# Reading the interface between a minibinder and a DUF1643 protein

The target was a DUF1643 domain-containing protein from Alphaproteobacteria, possibly a single domain of it: MKIKTEAIESHASFSPCRQWRYTLERRFAFGEGIINFIMLNPSTADEDHNDPTVGRCEKIALSRNYNGMIITNLYAYRATDPREMMRAHAGGADVIGAENDCAIINSASRSKQVICAWGNHGVLAGRSKQVKEMLTPMHAKLHYLVMNKSGEPKHPLYVAAGCEPIQWVLTNAK

The starting binder had 79 residues: DELEEFEAFMKQQFYPISDIESVEELEDYLEDVVEMAEEYGFSDFVDDESGYDVIFAYGEYYAKEYGNEEVAELFEELR

Modelled complex:
């Protein structure tokens, strides 16, 4: 069963085979500005339907009065179980996706606020560090909701609904 | 089938569980998962009387399966 989005307009960018989802964009009837969430990898959500993670992001966007939301991911590879993605990576597949770096940069640049929320698994293959380096020019927009003990930004499912985003001051890798 | 869909749904909710770092976060999340399961059409698997216990059992199972001892200990503390 899939939950229908509350968006009035929605667009998704997929690879031709639909195995990679680069962006999921939504526009809402009210509010102002665009919020971008950067998560680990896509699951089942599409233009018309939410999965629980995207549904949580949508609720956060609405409660903070944004009229647009863009979802991007460290890896564009669609999998409901990230172990599928990890196995594909071990087997030599490109789990990032050819268009994903551009999608991340463009989405962040278009957005008023960027919430990093990819969780502890974001360290796979050094990807979270790589994406942080890519986003250095836009560092003033970068936020997290809660920081895990690991130093990775917590997945939005585990964050209280009223949590205020905190600007993420990026430090150089030590 | 419906069971396979439900189990895939549960895996998705608990796969990044290492992000849970306190009993309070765990308890709040388990309650959220019951609500999400109902919203996503899995009411047959999470009825009013046993739904929390079902979600608890799946979460504890995945915490152990993924070798996350800290989260498994949080389940014991909450039990």
């Amino acid at each position: 069963m899939k939950i229908k989005t509350e968006a009035i307009e929605s667009h998704a960018s997929f690879s031709p085979c639909r195995q990679w989802r680069y962006t999921l964009e939504r526009r809402f009837a009210f509010g102002e500005g665009i919020i971008n969430f950067i998560m680990l990898n896509p699951s089942t959500a599409d233009e018309d339907h939410n999965d629980p993670t995207v549904g949580r992001c949508e609720k956060i966007a609405l409660s903070r009065n944004y009229n647009g939301m863009i979802i991007t991911n460290l890896y564009a590879y669609r999998a409901t179980d990230p172990r599928e993605m990890m196995r594909a990576h071990a087997g030599g597949a490109d789990v990032i996706g050819a268009e994903n770096d551009c999608a991340i940069i463009n989405s962040a640049s278009r957005s008023k606020q960027v919430i990093c929320a990819w969780g502890n698994h974001g360290v796979l293959a050094g990807r979270s560090k790589q994406v942080k380096e890519m986003l250095t020019p836009m560092h003033a927009k970068l936020h997290y909701l809660v920081m895990n003990k690991s130093g990775e930004p917590k997945h939005p499912l585990y964050v209280a609904a009223g949590c205020e985003p905190i600007q993420w001051v990026l430090t150089n890798a030590k | 089938d419906e069971l396979e869909e439900f189990e895939a749904f549960m895996k998705q909710q608990f796969y990044p569980i290492s992000d849970i770092e306190s009993v309070e976060e765990l308890e709040d999340y388990l309650e959220d998962v019951v609500e999400m399961a109902e919203e996503y059409g899995f009411s047959d698997f999470v009825d009013d009387e046993s739904g929390y216990d079902v979600i608890f059992a799946y979460g504890e199972y995945y915490a152990k399966e993924y070798g996350n001892e800290e989260v498994a200990e949080l389940f014991e503390e909450l039990r």

The binder's first helix lay along the target from Pro52 to Asn120, His155 and Tyr158, and the following loop reached Asn148 and Lys149. Its second helix faced the target's Arg56 and Leu157, and its third approached Arg83.

All structures and outcomes here were computed, and none was tested experimentally. Each mutant carried one substitution and was compared with the parent, the best design up to that point.

## The first helix and its surroundings

The complex with methionine in place of the binder's Tyr62 was likely no tighter or looser than the parent's. Neither side chain made steady contact with the target from this third-helix position, and tyrosine stayed.

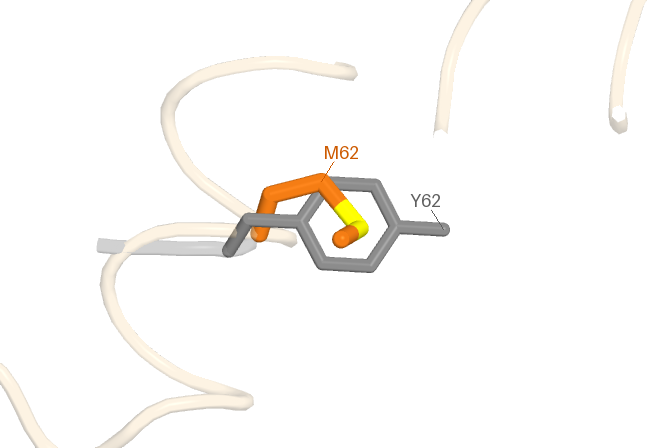
Methionine (orange) in place of Tyr62 (gray), with target residues, blue in other close-ups, too distant to be drawn. Only one of the repeated predictions is pictured each time, with dashes for its possible hydrogen bonds; a bond that most other predictions lack is treated as absent in the text.

Phenylalanine in place of Asp19 produced far weaker predicted binding and was rejected. The aspartate had nestled among the target's Gly119, Asn148, Lys154 and Tyr158, hydrogen bonding to Asn120, Asn148 and the His155 backbone. The mutant could not be placed reliably, but a bulky, nonpolar ring would plausibly suit this polar niche poorly.

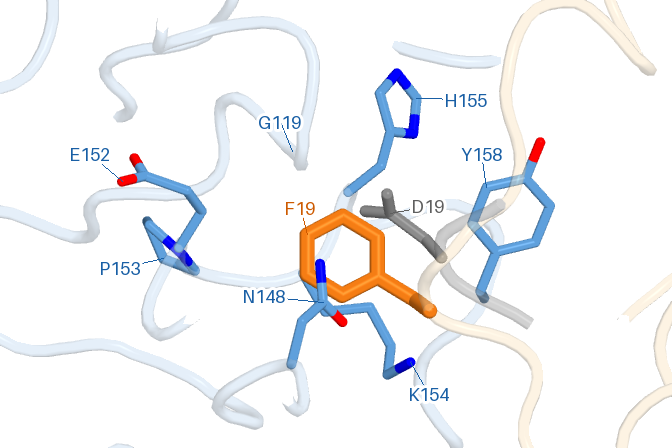
Phenylalanine in place of Asp19, laid onto the parent's pose near the target's Gly119, Asn148, Lys154, His155 and Tyr158.

With glutamate in place of Gln12, predicted affinity was similar to the parent's. A hydrogen bond to the target's Ser43 gave way to contact with its Thr80, apparently an even trade. Glutamine was retained.

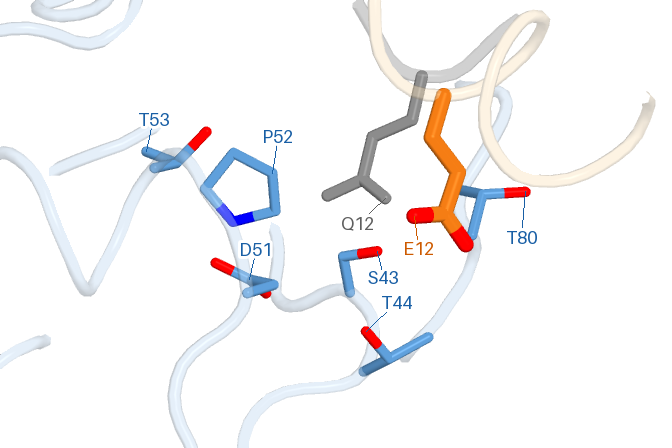
Glutamate in place of Gln12, near the target's Ser43, Thr44 and Thr80.

Putting methionine in place of Gln13 was expected to tighten binding, and this mutant became the parent. Methionine kept the contact with the target's Pro52 and the backbone hydrogen bond to Tyr158, and also reached Leu157. A nonpolar side chain probably suited those nonpolar neighbours better than an amide did. The binder's Tyr15 and Ile17 also gained hydrogen bonds, to the target's His155 and Tyr158 respectively.

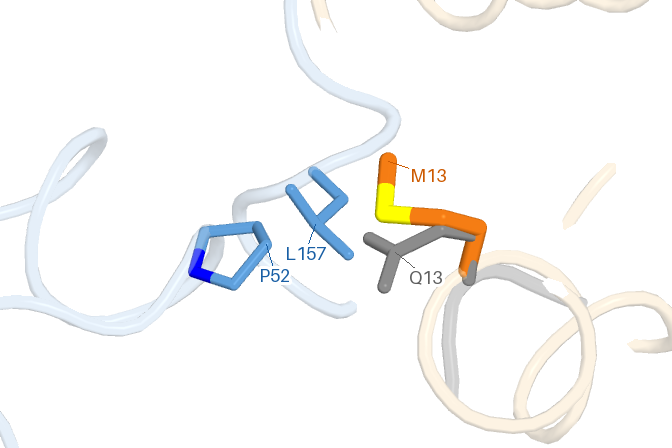
Methionine in place of Gln13, beside the target's Pro52 and Leu157.

Once proline stood in place of Asp19, predicted affinity was far lower, so aspartate stayed. Proline still touched the target's Asn120 and Asn148 and kept a backbone hydrogen bond to Lys154, but the aspartate's other hydrogen bonds vanished. Both replacements at this position lacked the carboxylate, suggesting that its bonding mattered more than simply filling the space.

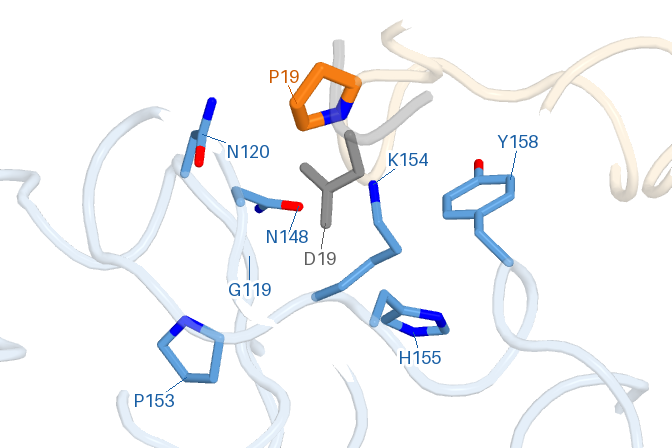
Proline in place of Asp19, among the target's Asn120, Asn148, Lys154 and His155.

## Around the target's Leu157

For the mutant with leucine in place of Asp32, computed affinity held steady. The second-helix aspartate had formed a salt bridge with the target's Arg56, whereas leucine only grazed Arg56 and Leu157. Salt bridges can contribute little when water competes for both charges, which may have applied here. The parent was unchanged.

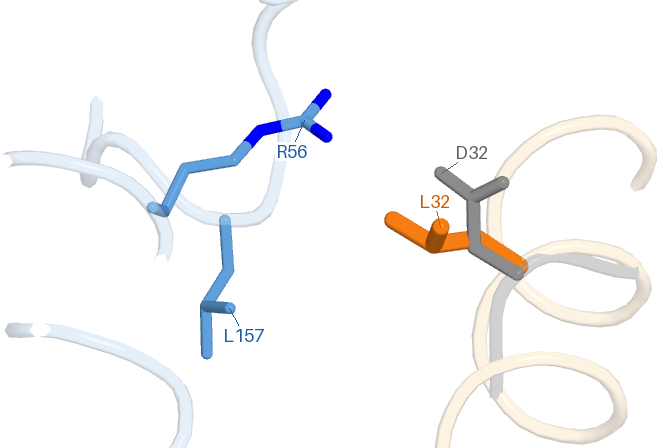
Leucine in place of Asp32, near the target's Arg56 and Leu157.

The complex with isoleucine in place of Met13 was likely tighter than the parent's, and isoleucine was carried forward. It made the same contacts with the target's Pro52, Leu157 and Tyr158, while the binder's Tyr15 lost its hydrogen bond to His155. The contacts therefore did not explain the gain, though a stiffer, branched side chain may give up less freedom on binding.

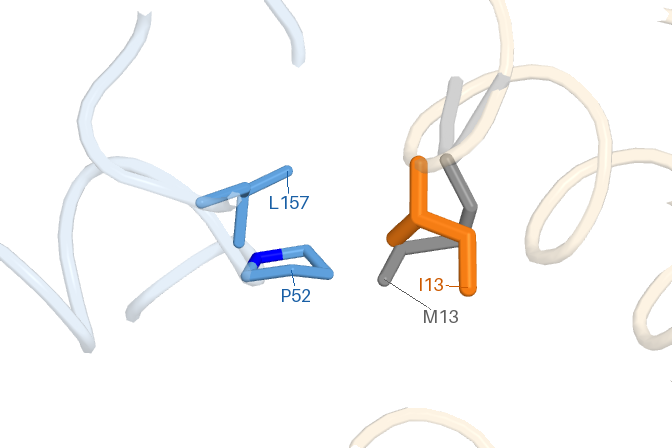
Isoleucine in place of Met13, beside the target's Pro52 and Leu157.

## The third helix

Methionine in place of Tyr62, now on the Ile13 parent, left predicted binding essentially unaltered. Again neither residue engaged the target steadily, and small contact shifts elsewhere had no evident net effect. Tyrosine remained.

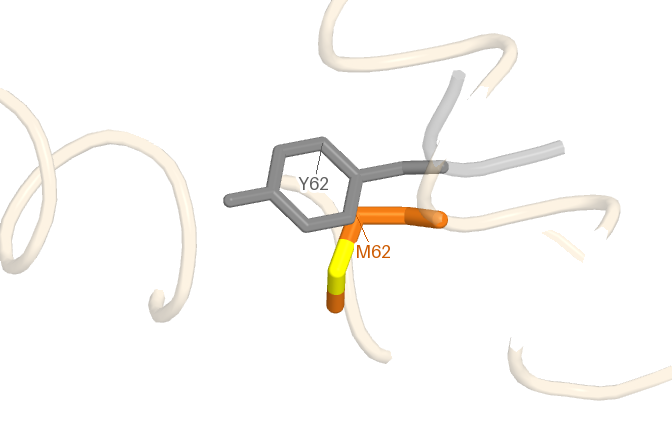
Methionine in place of Tyr62, with no target residue near enough to draw.

With glutamate in place of Tyr66, predicted affinity was lower than the parent's, and the mutant was dropped. Tyrosine had rested against the target's Asp81 and Arg83 and hydrogen bonded to Asp81. Glutamate exchanged all this for a hydrogen bond to the target's His121, which apparently could not make up for the ring's contacts.

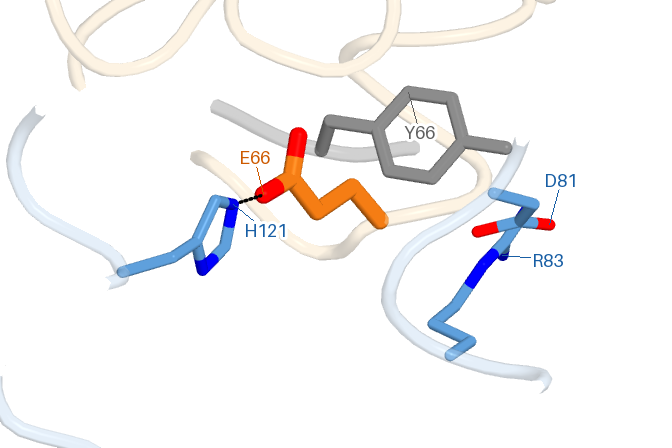
Glutamate in place of Tyr66, near the target's Asp81, Arg83 and His121.

Introducing arginine in place of Tyr66 was expected to weaken binding, and it was not kept. Arginine still touched the target's Arg83, but brought like charges together and lost Asp81. Since either charge fared worse, the missing tyrosine was a likelier common cause than repulsion alone.

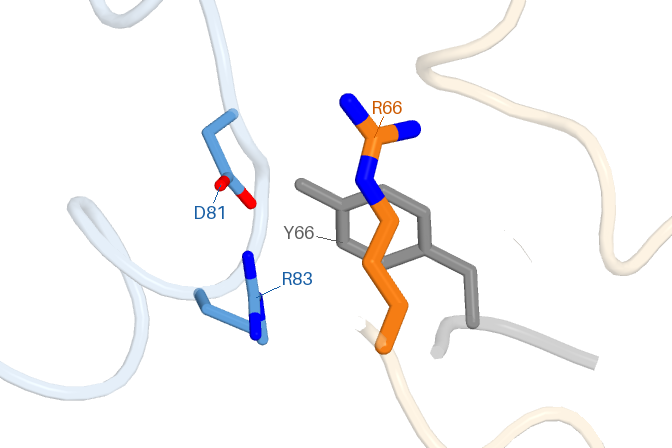
Arginine in place of Tyr66, near the target's Asp81 and Arg83.

## The loop and second helix

Once leucine stood in place of Glu21, predicted affinity was far lower, and glutamate was retained. From the binder's loop, it had lain against the target's Asn148 and Lys149 and hydrogen bonded to the Lys149 backbone. Leucine, whose side chain cannot hydrogen bond, merely brushed this region, so a polar attachment was probably lost.

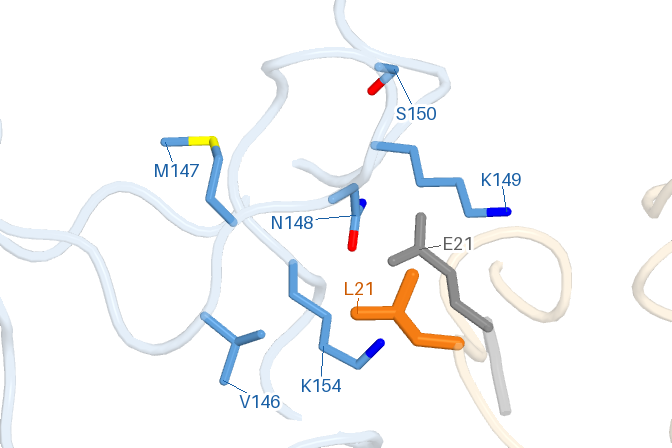
Leucine in place of Glu21, near the target's Met147, Asn148, Lys149 and Lys154.

For the mutant with phenylalanine in place of Tyr29, computed affinity improved, making it the new parent. The ring still met the target's Tyr158, but both it and the binder's Ile13 lost contact with Leu157, so the contacts offered no explanation. Removing a hydroxyl with no hydrogen-bond partner on the target may have lowered the cost of shedding water.

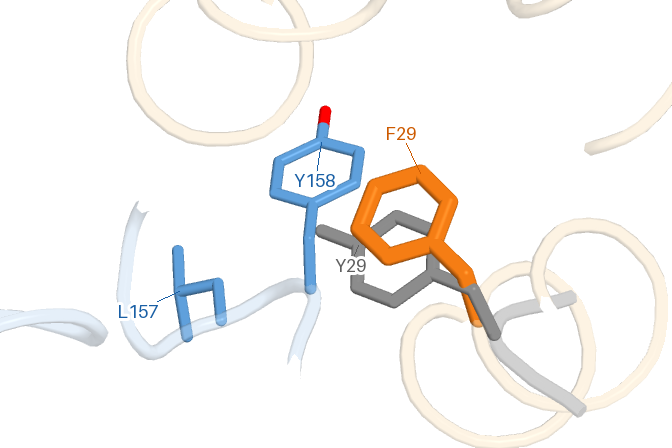
Phenylalanine in place of Tyr29, near the target's Leu157 and Tyr158.

## Facing the target's His155 and Arg83

The complex with histidine in place of Pro16 was likely about as tight as the parent's, so proline stayed. Histidine preserved contact with the target's His155 and Tyr158, reached Leu40 and His121, and added a backbone hydrogen bond to Tyr158. Elsewhere, the binder's Tyr66 lost a hydrogen bond to Arg83. Touching more of the target did not by itself improve the prediction.

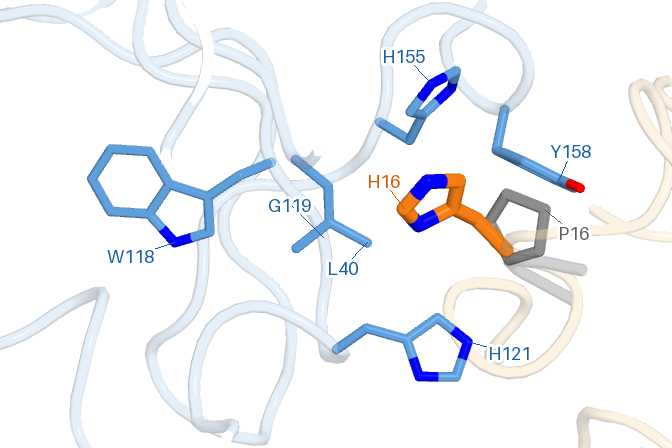
Histidine in place of Pro16, among the target's Leu40, His121, His155 and Tyr158.

Alanine in place of Glu65 produced no clear change in predicted binding and was not adopted. A salt bridge to the target's Arg83 gave way to a backbone hydrogen bond with the same residue. As at binder position 32, the charge pair appeared dispensable.

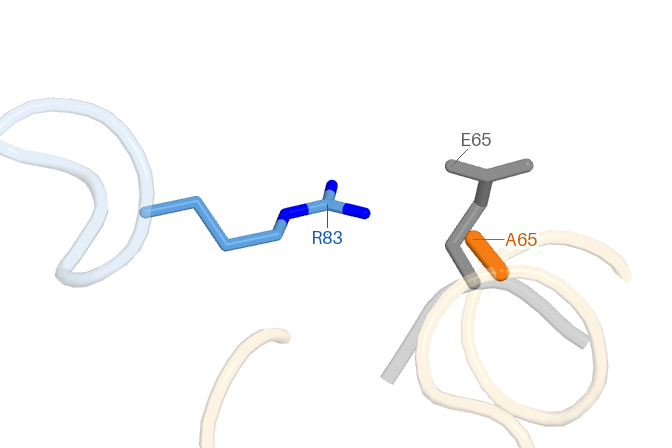
Alanine in place of Glu65, near the target's Arg83.

With alanine in place of Tyr66, predicted affinity was lower than the parent's, and tyrosine stayed. In this parent it had packed against and hydrogen bonded to the target's Asp81 and Arg83, whereas alanine managed only a backbone hydrogen bond to Arg83. The binder's Lys11 and Gln12 also lost contacts. Because alanine is uncharged, this strengthened the inference that tyrosine itself was contributing.

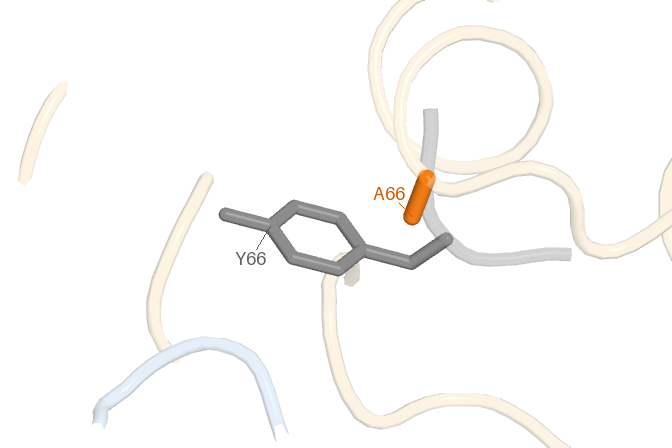
Alanine in place of Tyr66, with the parent laid onto the mutant's pose and no target residue close enough to draw.

## The whole interface

The best design carried isoleucine in place of Gln13 and phenylalanine in place of Tyr29. Its interface was modelled with confidence, and it was predicted to bind far better than the starting binder.

Its sequence was: DELEEFEAFMKQIFYPISDIESVEELEDFLEDVVEMAEEYGFSDFVDDESGYDVIFAYGEYYAKEYGNEEVAELFEELR

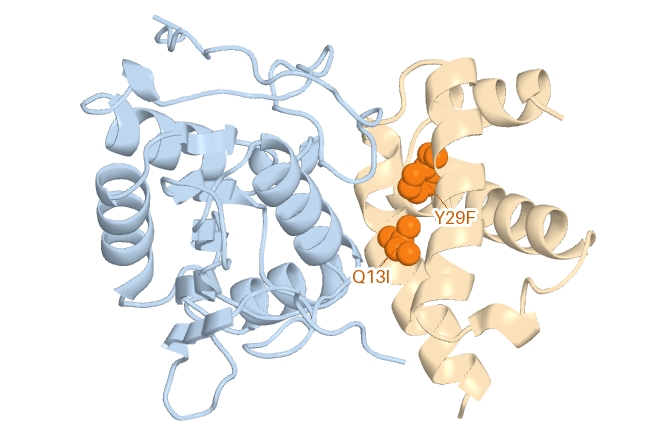
The final complex, with the target pale blue, the binder pale orange and the changed side chains, Ile13 and Phe29, as orange spheres.

The predictions favored keeping the binder's Asp19 and Glu21, whose carboxylates could hydrogen bond to the target around Asn120, Asn148, Lys149 and His155. Nonpolar replacements there caused the largest predicted losses. They also favored tyrosine at binder position 66, against the target's Asp81 and Arg83, over a charged or very small side chain.

Nonpolar residues were preferred at binder position 13, where isoleucine did best beside the target's Pro52, and at position 29, where phenylalanine met its Tyr158. Binder positions 12, 16, 32, 62 and 65 tolerated the substitutions tried. For this target, the predictions favored improving those nonpolar contacts while avoiding any loss of the polar anchors or of Tyr66.